Student: A tryptophan on one of the target's strands stands out, with a helix tyrosine nearby. The protein is the ribosomal silencing factor RsfS from Bacteroidota, and the design is a 90-residue minibinder.

Target: MKRVKSRQTDSEQLNQLIVEGIRDKKGKNIVQLDLRKLGDAPADFFIICEGDSNTHVKAISDSIYKKVKDEMNTMPSHTEGSSNAKWVLMDYFNTVVHVFYPETRQFYELENLWSDAETTEFAEV

Starting binder: RRRRRRRRRYKRLLKKMMILLPRVSNDDDDDDAVQFFSFSISFVYRLIDNADDDDDDDDDDDDDDDVDARIRYILRLLWMSLMTFLIRRR

Structure prediction before any mutation:
Amino acid sequence: MKRVKSRQTDSEQLNQLIVEGIRDKKGKNIVQLDLRKLGDAPADFFIICEGDSNTHVKAISDSIYKKVKDEMNTMPSHTEGSSNAKWVLMDYFNTVVHVFYPETRQFYELENLWSDAETTEFAEV
Amino acid sequence: RRRRRRRRRYKRLLKKMMILLPRVSNDDDDDDAVQFFSFSISFVYRLIDNADDDDDDDDDDDDDDDVDARIRYILRLLWMSLMTFLIRRR
Repeated sequence: MKRVKSRQTDSEQLNQLIVEGIRDKKGKNIVQLDLRKLGDAPADFFIICEGDSNTHVKAISDSIYKKVKDEMNTMPSHTEGSSNAKWVLMDYFNTVVHVFYPETRQFYELENLWSDAETTEFAEV
Repeated sequence: RRRRRRRRRYKRLLKKMMILLPRVSNDDDDDDAVQFFSFSISFVYRLIDNADDDDDDDDDDDDDDDVDARIRYILRLLWMSLMTFLIRRR
């Protein structure tokens, strides 16, 4: 087997740090969708969670940004929605993070749209 | 056959985009954006249909891989553009 570091190893570290960043700010209903086997997905993983206020959503997204930058020296290629903070998207290429206000999460139902993904639910802190 | 399955799966992503699109408001300004995304989705659908009609030919994989890579790139851009549009509306 080739010794070259696989994308899964980098994705595992990235995804672990994202979940840690969410937990550090008491993010709720944390799920990871593994989209790799679907063949129709725009990324390898979605990580979806929610905060209970605009301020909470912003704090979660800031925590993710700081932790991933501090531990992996990695920044998202694109971030959207930080100012309104009803839906913050952080694009880390292979993993896309969605931090939702709860009504927004229920309105778009992205998890339902991708219901054939392999889903992992993370315990809240 | 793997390439044809991948391209049929690309159509599934376009269908997911079409599910999300009616959730925009009926504001007159939104009608132009809805038309833009509907046109863009239809265009990419036709692009995939043209690729699906070709026989699966492996004697030059570089050309086929380039087509699939271009389609995946366009699909990702379109998906992320749609997400940006939906987020900015809220």

Tutor: Every structure and binding effect here is computed, not measured. Each trial makes substitutions in the best binder so far, the parent sequence, and is compared with it.

Student: What does p.Arg12Asn/p.Arg23Ala do in helix 1?

Tutor: It is predicted to be neutral, so the parent sequence stays. Arg12's salt bridges to target Asp40 and Asp116 disappear, as does Arg23's to target Glu109, though Ala23 still touches target Phe107. Those bridges seem dispensable here.

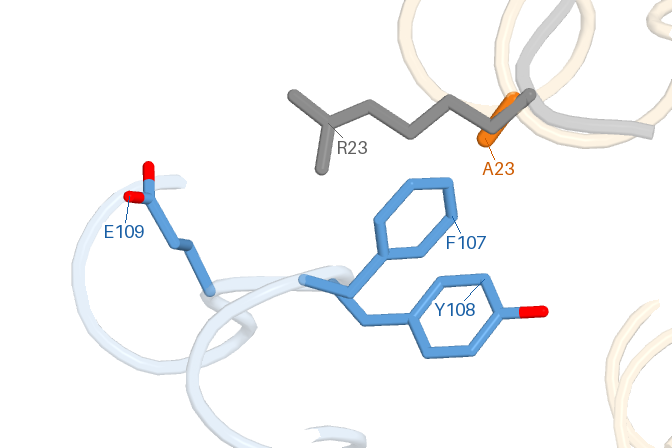
Position 23 with p.Arg23Ala beside target Phe107, Tyr108 and Glu109, with the old side chain gray, the new orange and the target blue. Each close-up shows one of several predicted models, with close polar atoms joined by dashes; the text goes by what most predictions agree on, which may be fewer bonds.

Student: And p.Thr84Gln/p.Leu86Glu, in helix 3?

Tutor: That scores far below the parent sequence. Gln84 reaches target His78, and Glu86 hydrogen-bonds to target Tyr108. But a carboxylate now replaces leucine against target Trp87 and Tyr108, and shielding that charge from water may cost more than the bond repays.

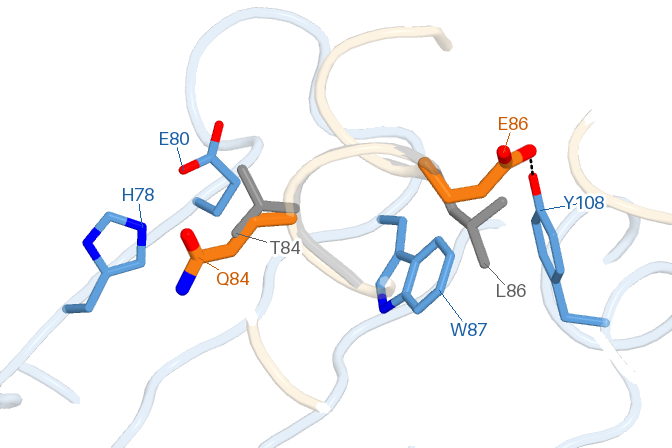
The substitutions p.Thr84Gln/p.Leu86Glu near target His78, Glu80, Trp87 and Tyr108.

Student: How does p.Leu20Glu/p.Arg76Glu/p.Arg88Ala fare?

Tutor: Predicted affinity is far lower, with no reliable placement of the binder. Leu20 lay against target Leu110 and Leu113, while Arg76 and Arg88 paired with target Asp91 and Glu80. Putting acids beside leucines and an aspartate probably hurts.

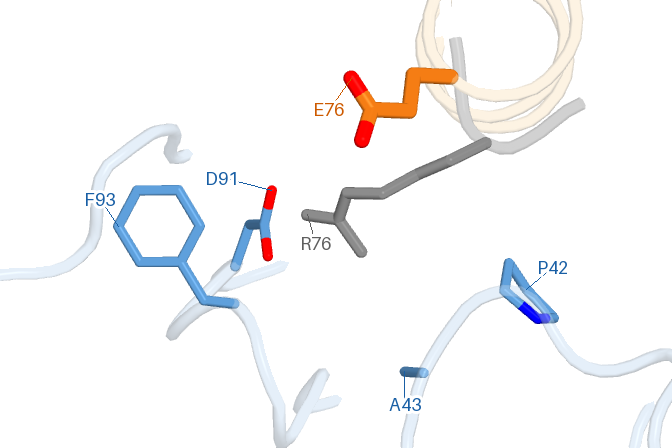
The substitution p.Arg76Glu, overlaid on the earlier pose, near target Pro42, Asp91 and Phe93.

Student: What about p.Lys16Ala/p.Leu86Met/p.Arg88Leu?

Tutor: It is predicted to be strongly deleterious, and the binding mode is uncertain. Methionine keeps position 86 hydrophobic, so I suspect the removal of Lys16 and Arg88, which formed salt bridges with target Asp40 and Glu80.

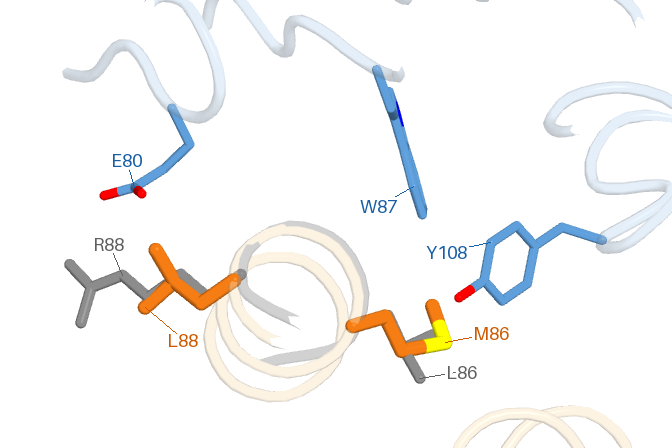
The substitutions p.Leu86Met/p.Arg88Leu near target Glu80, Trp87 and Tyr108.

Student: And p.Arg76Asn/p.Trp79Ile/p.Leu86Trp?

Tutor: This scores far below the parent sequence, without a dependable pose. Trp79's broad ring covered target Pro42, Phe46 and Trp114, a span isoleucine probably cannot match. Position 76 also loses its charge and 86 gains bulk, so the cause is unresolved.

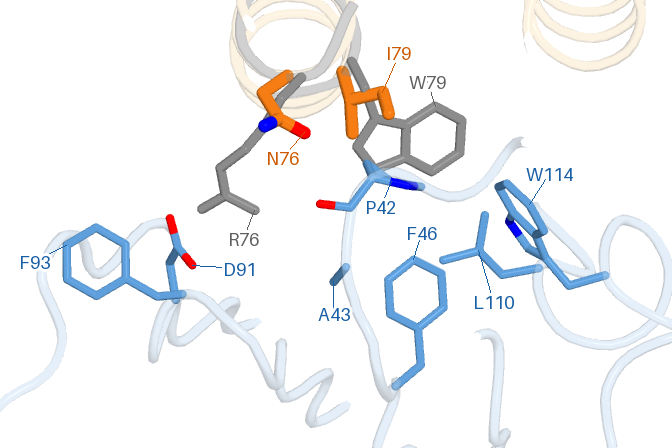
The substitutions p.Arg76Asn/p.Trp79Ile, overlaid on the earlier pose, near target Pro42, Phe46, Asp91 and Trp114.

Student: What happens with p.Arg23Lys/p.Arg90Gln?

Tutor: Predicted affinity is higher, and this becomes the parent sequence. Lys23 gives up the bridge to target Glu109 but still bonds to target Phe107's backbone. At the binder's tip, Gln90 trades contact with Phe107 for target Lys86 and Trp87, and hydrogen-bonds to target Tyr108. A neutral amide may suit that aromatic edge, though either substitution could contribute.

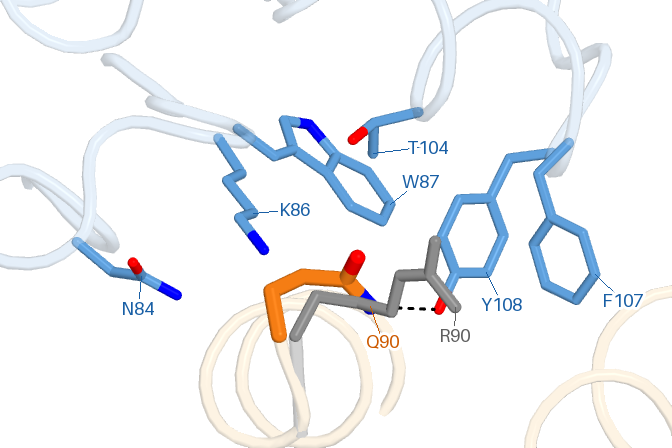
The substitution p.Arg90Gln near target Asn84, Lys86, Trp87 and Tyr108.

Student: How about p.Lys16Gln/p.Lys23Glu/p.Met83Asn?

Tutor: Together they are predicted to be highly deleterious. Gln16 loses the bridge to target Asp40, and Glu23 makes no lasting contact. Asn83 still meets target Trp87 and Leu89, but a polar amide is likely a poor replacement for methionine on that greasy surface.

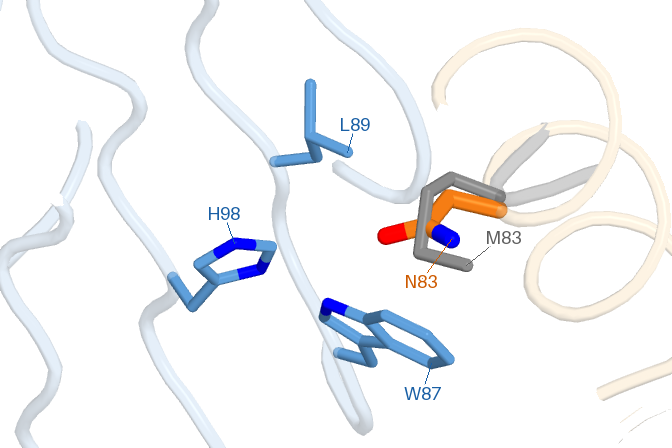
The substitution p.Met83Asn near target Trp87, Leu89 and His98.

Student: What do the aromatics of p.Arg12Tyr/p.Arg76Phe/p.Gln90Phe do?

Tutor: Predicted affinity is much lower. Tyr12 cannot keep the salt bridge to target Asp40. Phe76 only grazes target Pro42, where arginine bonded to the backbone and paired with target Asp91. Phe90 loses the hydrogen bond to target Tyr108. Rings seem unable to replace these polar links.

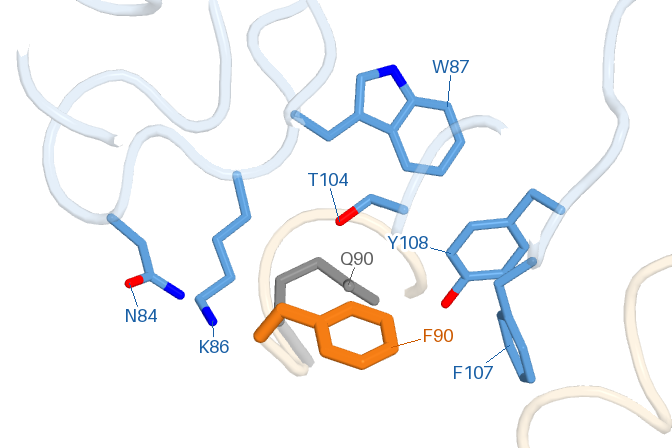
The substitution p.Gln90Phe near target Asn84, Trp87 and Tyr108.

Student: And p.Arg12Tyr/p.Met83Arg/p.Ile87Arg?

Tutor: The variant scores far below the parent sequence and cannot be placed with confidence. Besides removing Arg12's bridge, it puts two bulky cations where Met83 and Ile87 covered target Trp87 and Leu89, a patch that probably prefers nonpolar partners.

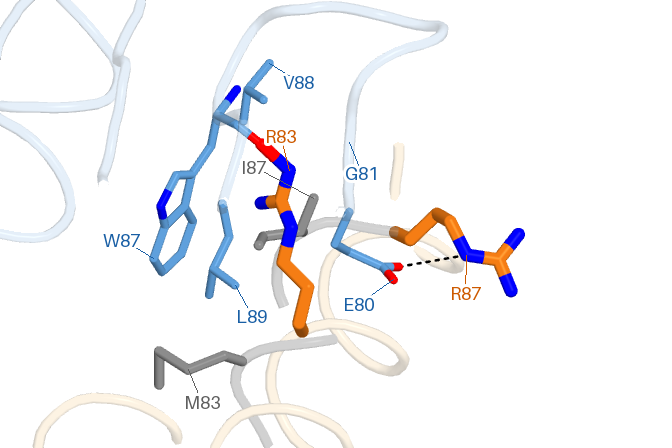
The substitutions p.Met83Arg/p.Ile87Arg near target Glu80, Trp87 and Leu89.

Student: What is the result for p.Lys16Val/p.Leu86Tyr?

Tutor: It is predicted to be strongly deleterious, with no trustworthy pose. Valine lacks the length and charge that let Lys16 lie along target Leu113 and Trp114 and pair with target Asp40. Tyr86 may also crowd target Trp87 and Tyr108.

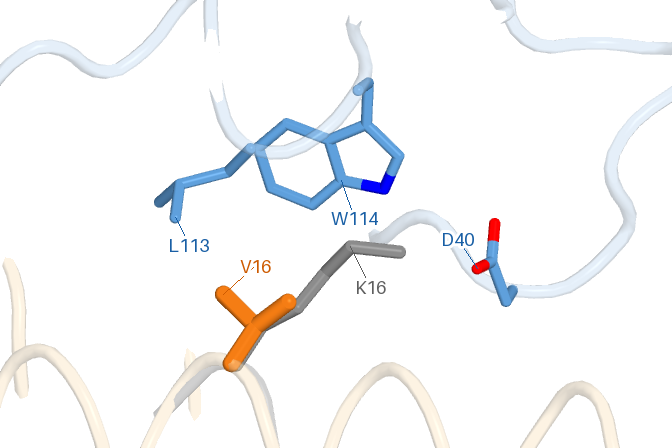
The substitution p.Lys16Val near target Asp40, Leu113 and Trp114.

Student: How does p.Thr84Arg/p.Leu86Met/p.Ile87Ala compare?

Tutor: It scores above the parent sequence and replaces it. Thr84 merely touched target Glu80; Arg84 forms a salt bridge with it, hydrogen-bonds to target His78 and reaches target Leu89. Met86 keeps leucine's aromatic neighbors, and the smaller Ala87 may make room for arginine. Met86 also appeared in a losing trial, so its companions evidently matter.

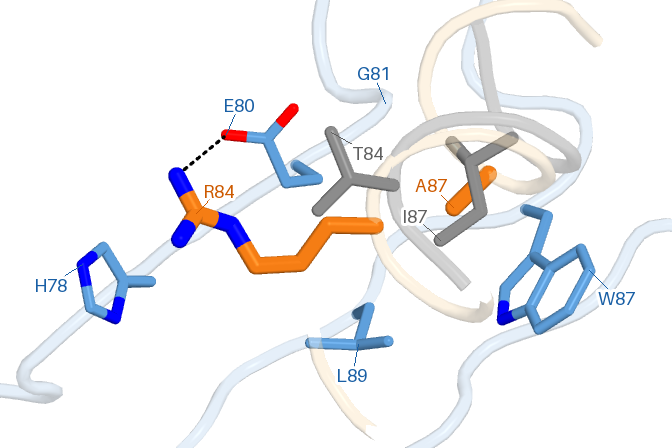
The substitutions p.Thr84Arg/p.Ile87Ala near target His78, Glu80, Trp87 and Leu89.

Student: And p.Leu13Arg/p.Asp61Ser/p.Tyr73Arg?

Tutor: This is predicted to be beneficial and becomes the parent sequence. Leu13 simply rested on target Asp40 and Trp114. Arg13 keeps the tryptophan contact, bridges target Asp40 and Asp116, and bonds to target Leu113's backbone. The binder shifts, and its Arg12 leaves Asp40 while its Arg9 pairs with Asp116. Loop residue Ser61 and helix 3's Arg73 make no stable target contact, but could help indirectly, perhaps by making the binder less acidic.

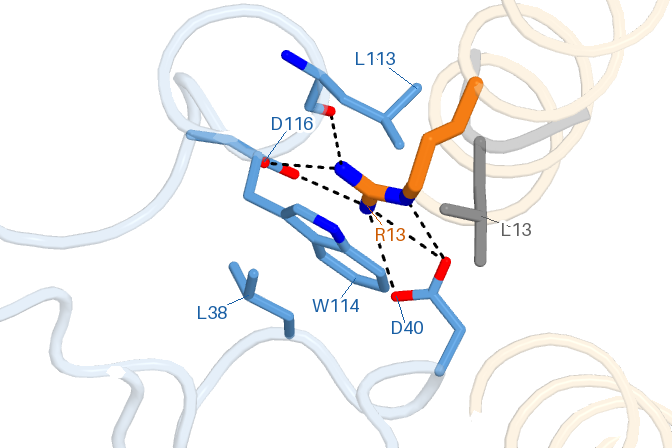
The substitution p.Leu13Arg, with the old binder overlaid on the new pose, near target Asp40, Leu113, Trp114 and Asp116.

Student: What does p.Tyr10Ala/p.Lys16Ala/p.Gln90Glu do?

Tutor: Predicted affinity is lower. Ala16 loses the bond to target Asn112's backbone and most contact with target Leu113, and binder Arg88's bridge to target Glu80 lapses. Ala10 and Glu90 keep their partners, so any cost there isn't apparent from the contacts.

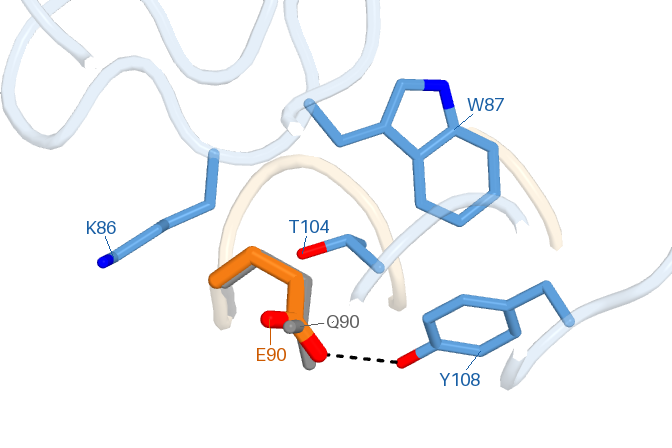
The substitution p.Gln90Glu near target Trp87, Thr104 and Tyr108.

Student: What about p.Arg13Trp/p.Val24Phe/p.Arg88His?

Tutor: It scores far below the parent sequence. Trp13 lies against target Asp40, Ala41 and Pro42 without either of arginine's salt bridges. Phe24 loses valine's contact with target Tyr108, and His88 hardly reaches target Glu80. Charge pairing suffers at both ends of the site, a plausible cause.

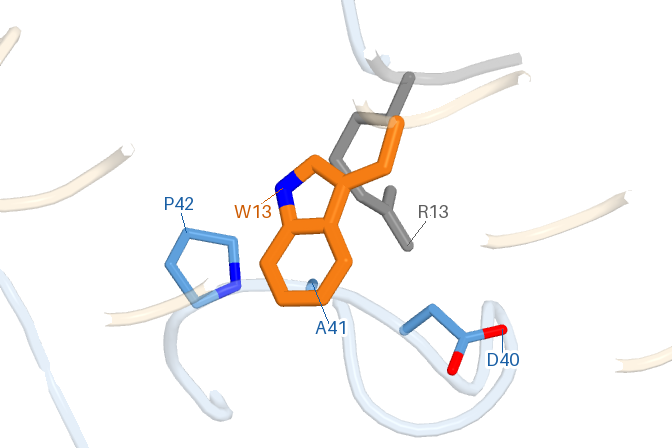
The substitution p.Arg13Trp, with the old binder overlaid on the new pose, near target Asp40, Ala41 and Pro42.

Student: And p.Met86Phe/p.Ala87His/p.Gln90Asp?

Tutor: Predicted affinity is far lower, despite new hydrogen bonds from His87 to target Glu80 and Trp87. The shorter Asp90 loses target Trp87 and Thr104, and binder Val24 and Met83 each lose a contact. Larger side chains at 86 and 87 may disturb the surrounding fit.

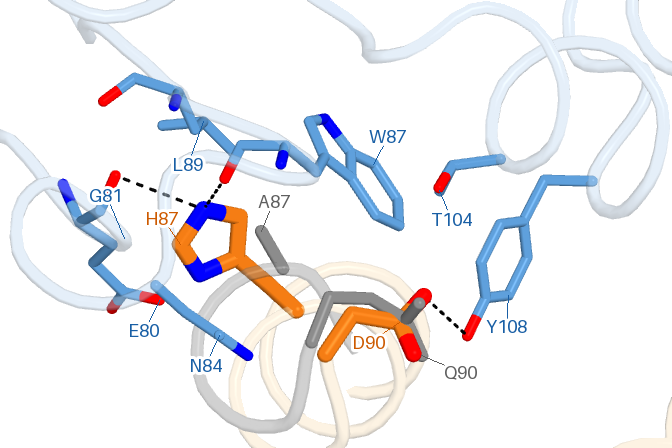
The substitutions p.Ala87His/p.Gln90Asp near target Glu80, Trp87, Thr104 and Tyr108.

Student: How does p.Arg13Val/p.Arg84Thr/p.Gln90Leu fare?

Tutor: It is predicted to be deleterious, and the pose moves. Val13 and Thr84 still touch the target but give up the bridges to its Asp40, Asp116 and Glu80, while Leu90 cannot hydrogen-bond to its Tyr108. Packing alone seems insufficient at these positions.

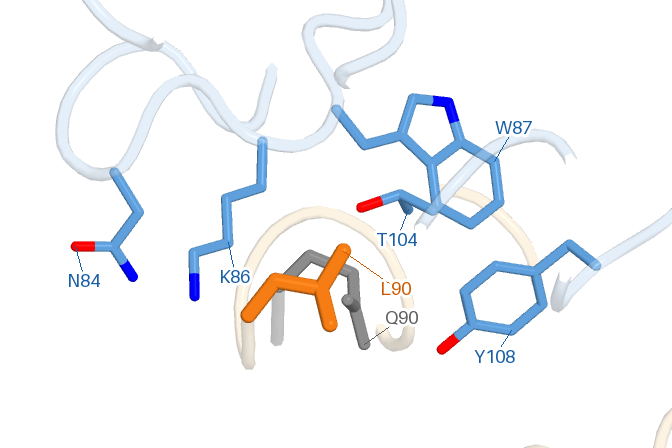
The substitution p.Gln90Leu near target Lys86, Trp87 and Tyr108.

Student: Which design is best overall?

Tutor: The one carrying p.Leu13Arg/p.Arg23Lys/p.Asp61Ser/p.Tyr73Arg/p.Thr84Arg/p.Leu86Met/p.Ile87Ala/p.Arg90Gln. It scores far above the start, with a confidently predicted interface.

Final binder: RRRRRRRRRYKRRLKKMMILLPKVSNDDDDDDAVQFFSFSISFVYRLIDNADDDDDDDDDSDDDDDVDARIRRILRLLWMSLMRFMARRQ

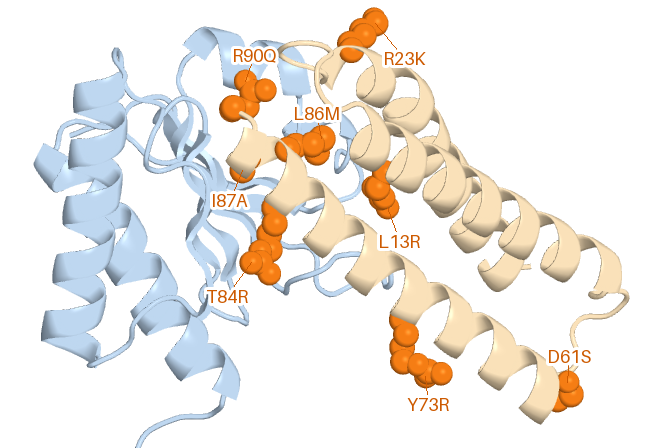
The final complex, target pale blue and binder pale orange, with side chains that differ from the start as orange spheres.

Student: So what does this target want?

Tutor: The predictions favor a nonpolar center flanked by positive charges, though substitutions always came in groups, so individual roles are inferred. Binder Trp79, Met80 and Met83 cover target Pro42, Phe46, Leu89 and Trp114. Leu20, Met86 and a small Ala87 meet the aromatic patch of target Trp87, Phe107 and Tyr108.

Around them, long basic side chains are favored: binder Arg13 for target Asp40 and Asp116, Arg84 and Arg88 for target Glu80, and Lys16 and Arg76 for the target's backbone. Gln90 supplies a neutral hydrogen-bond partner for target Tyr108.

The predictions argue against charged or polar residues in the nonpolar center, rings at binder positions 86 and 87, and stripping the charge from those basic positions. Extra hydrogen bonds do not guarantee higher predicted affinity when the surrounding fit suffers.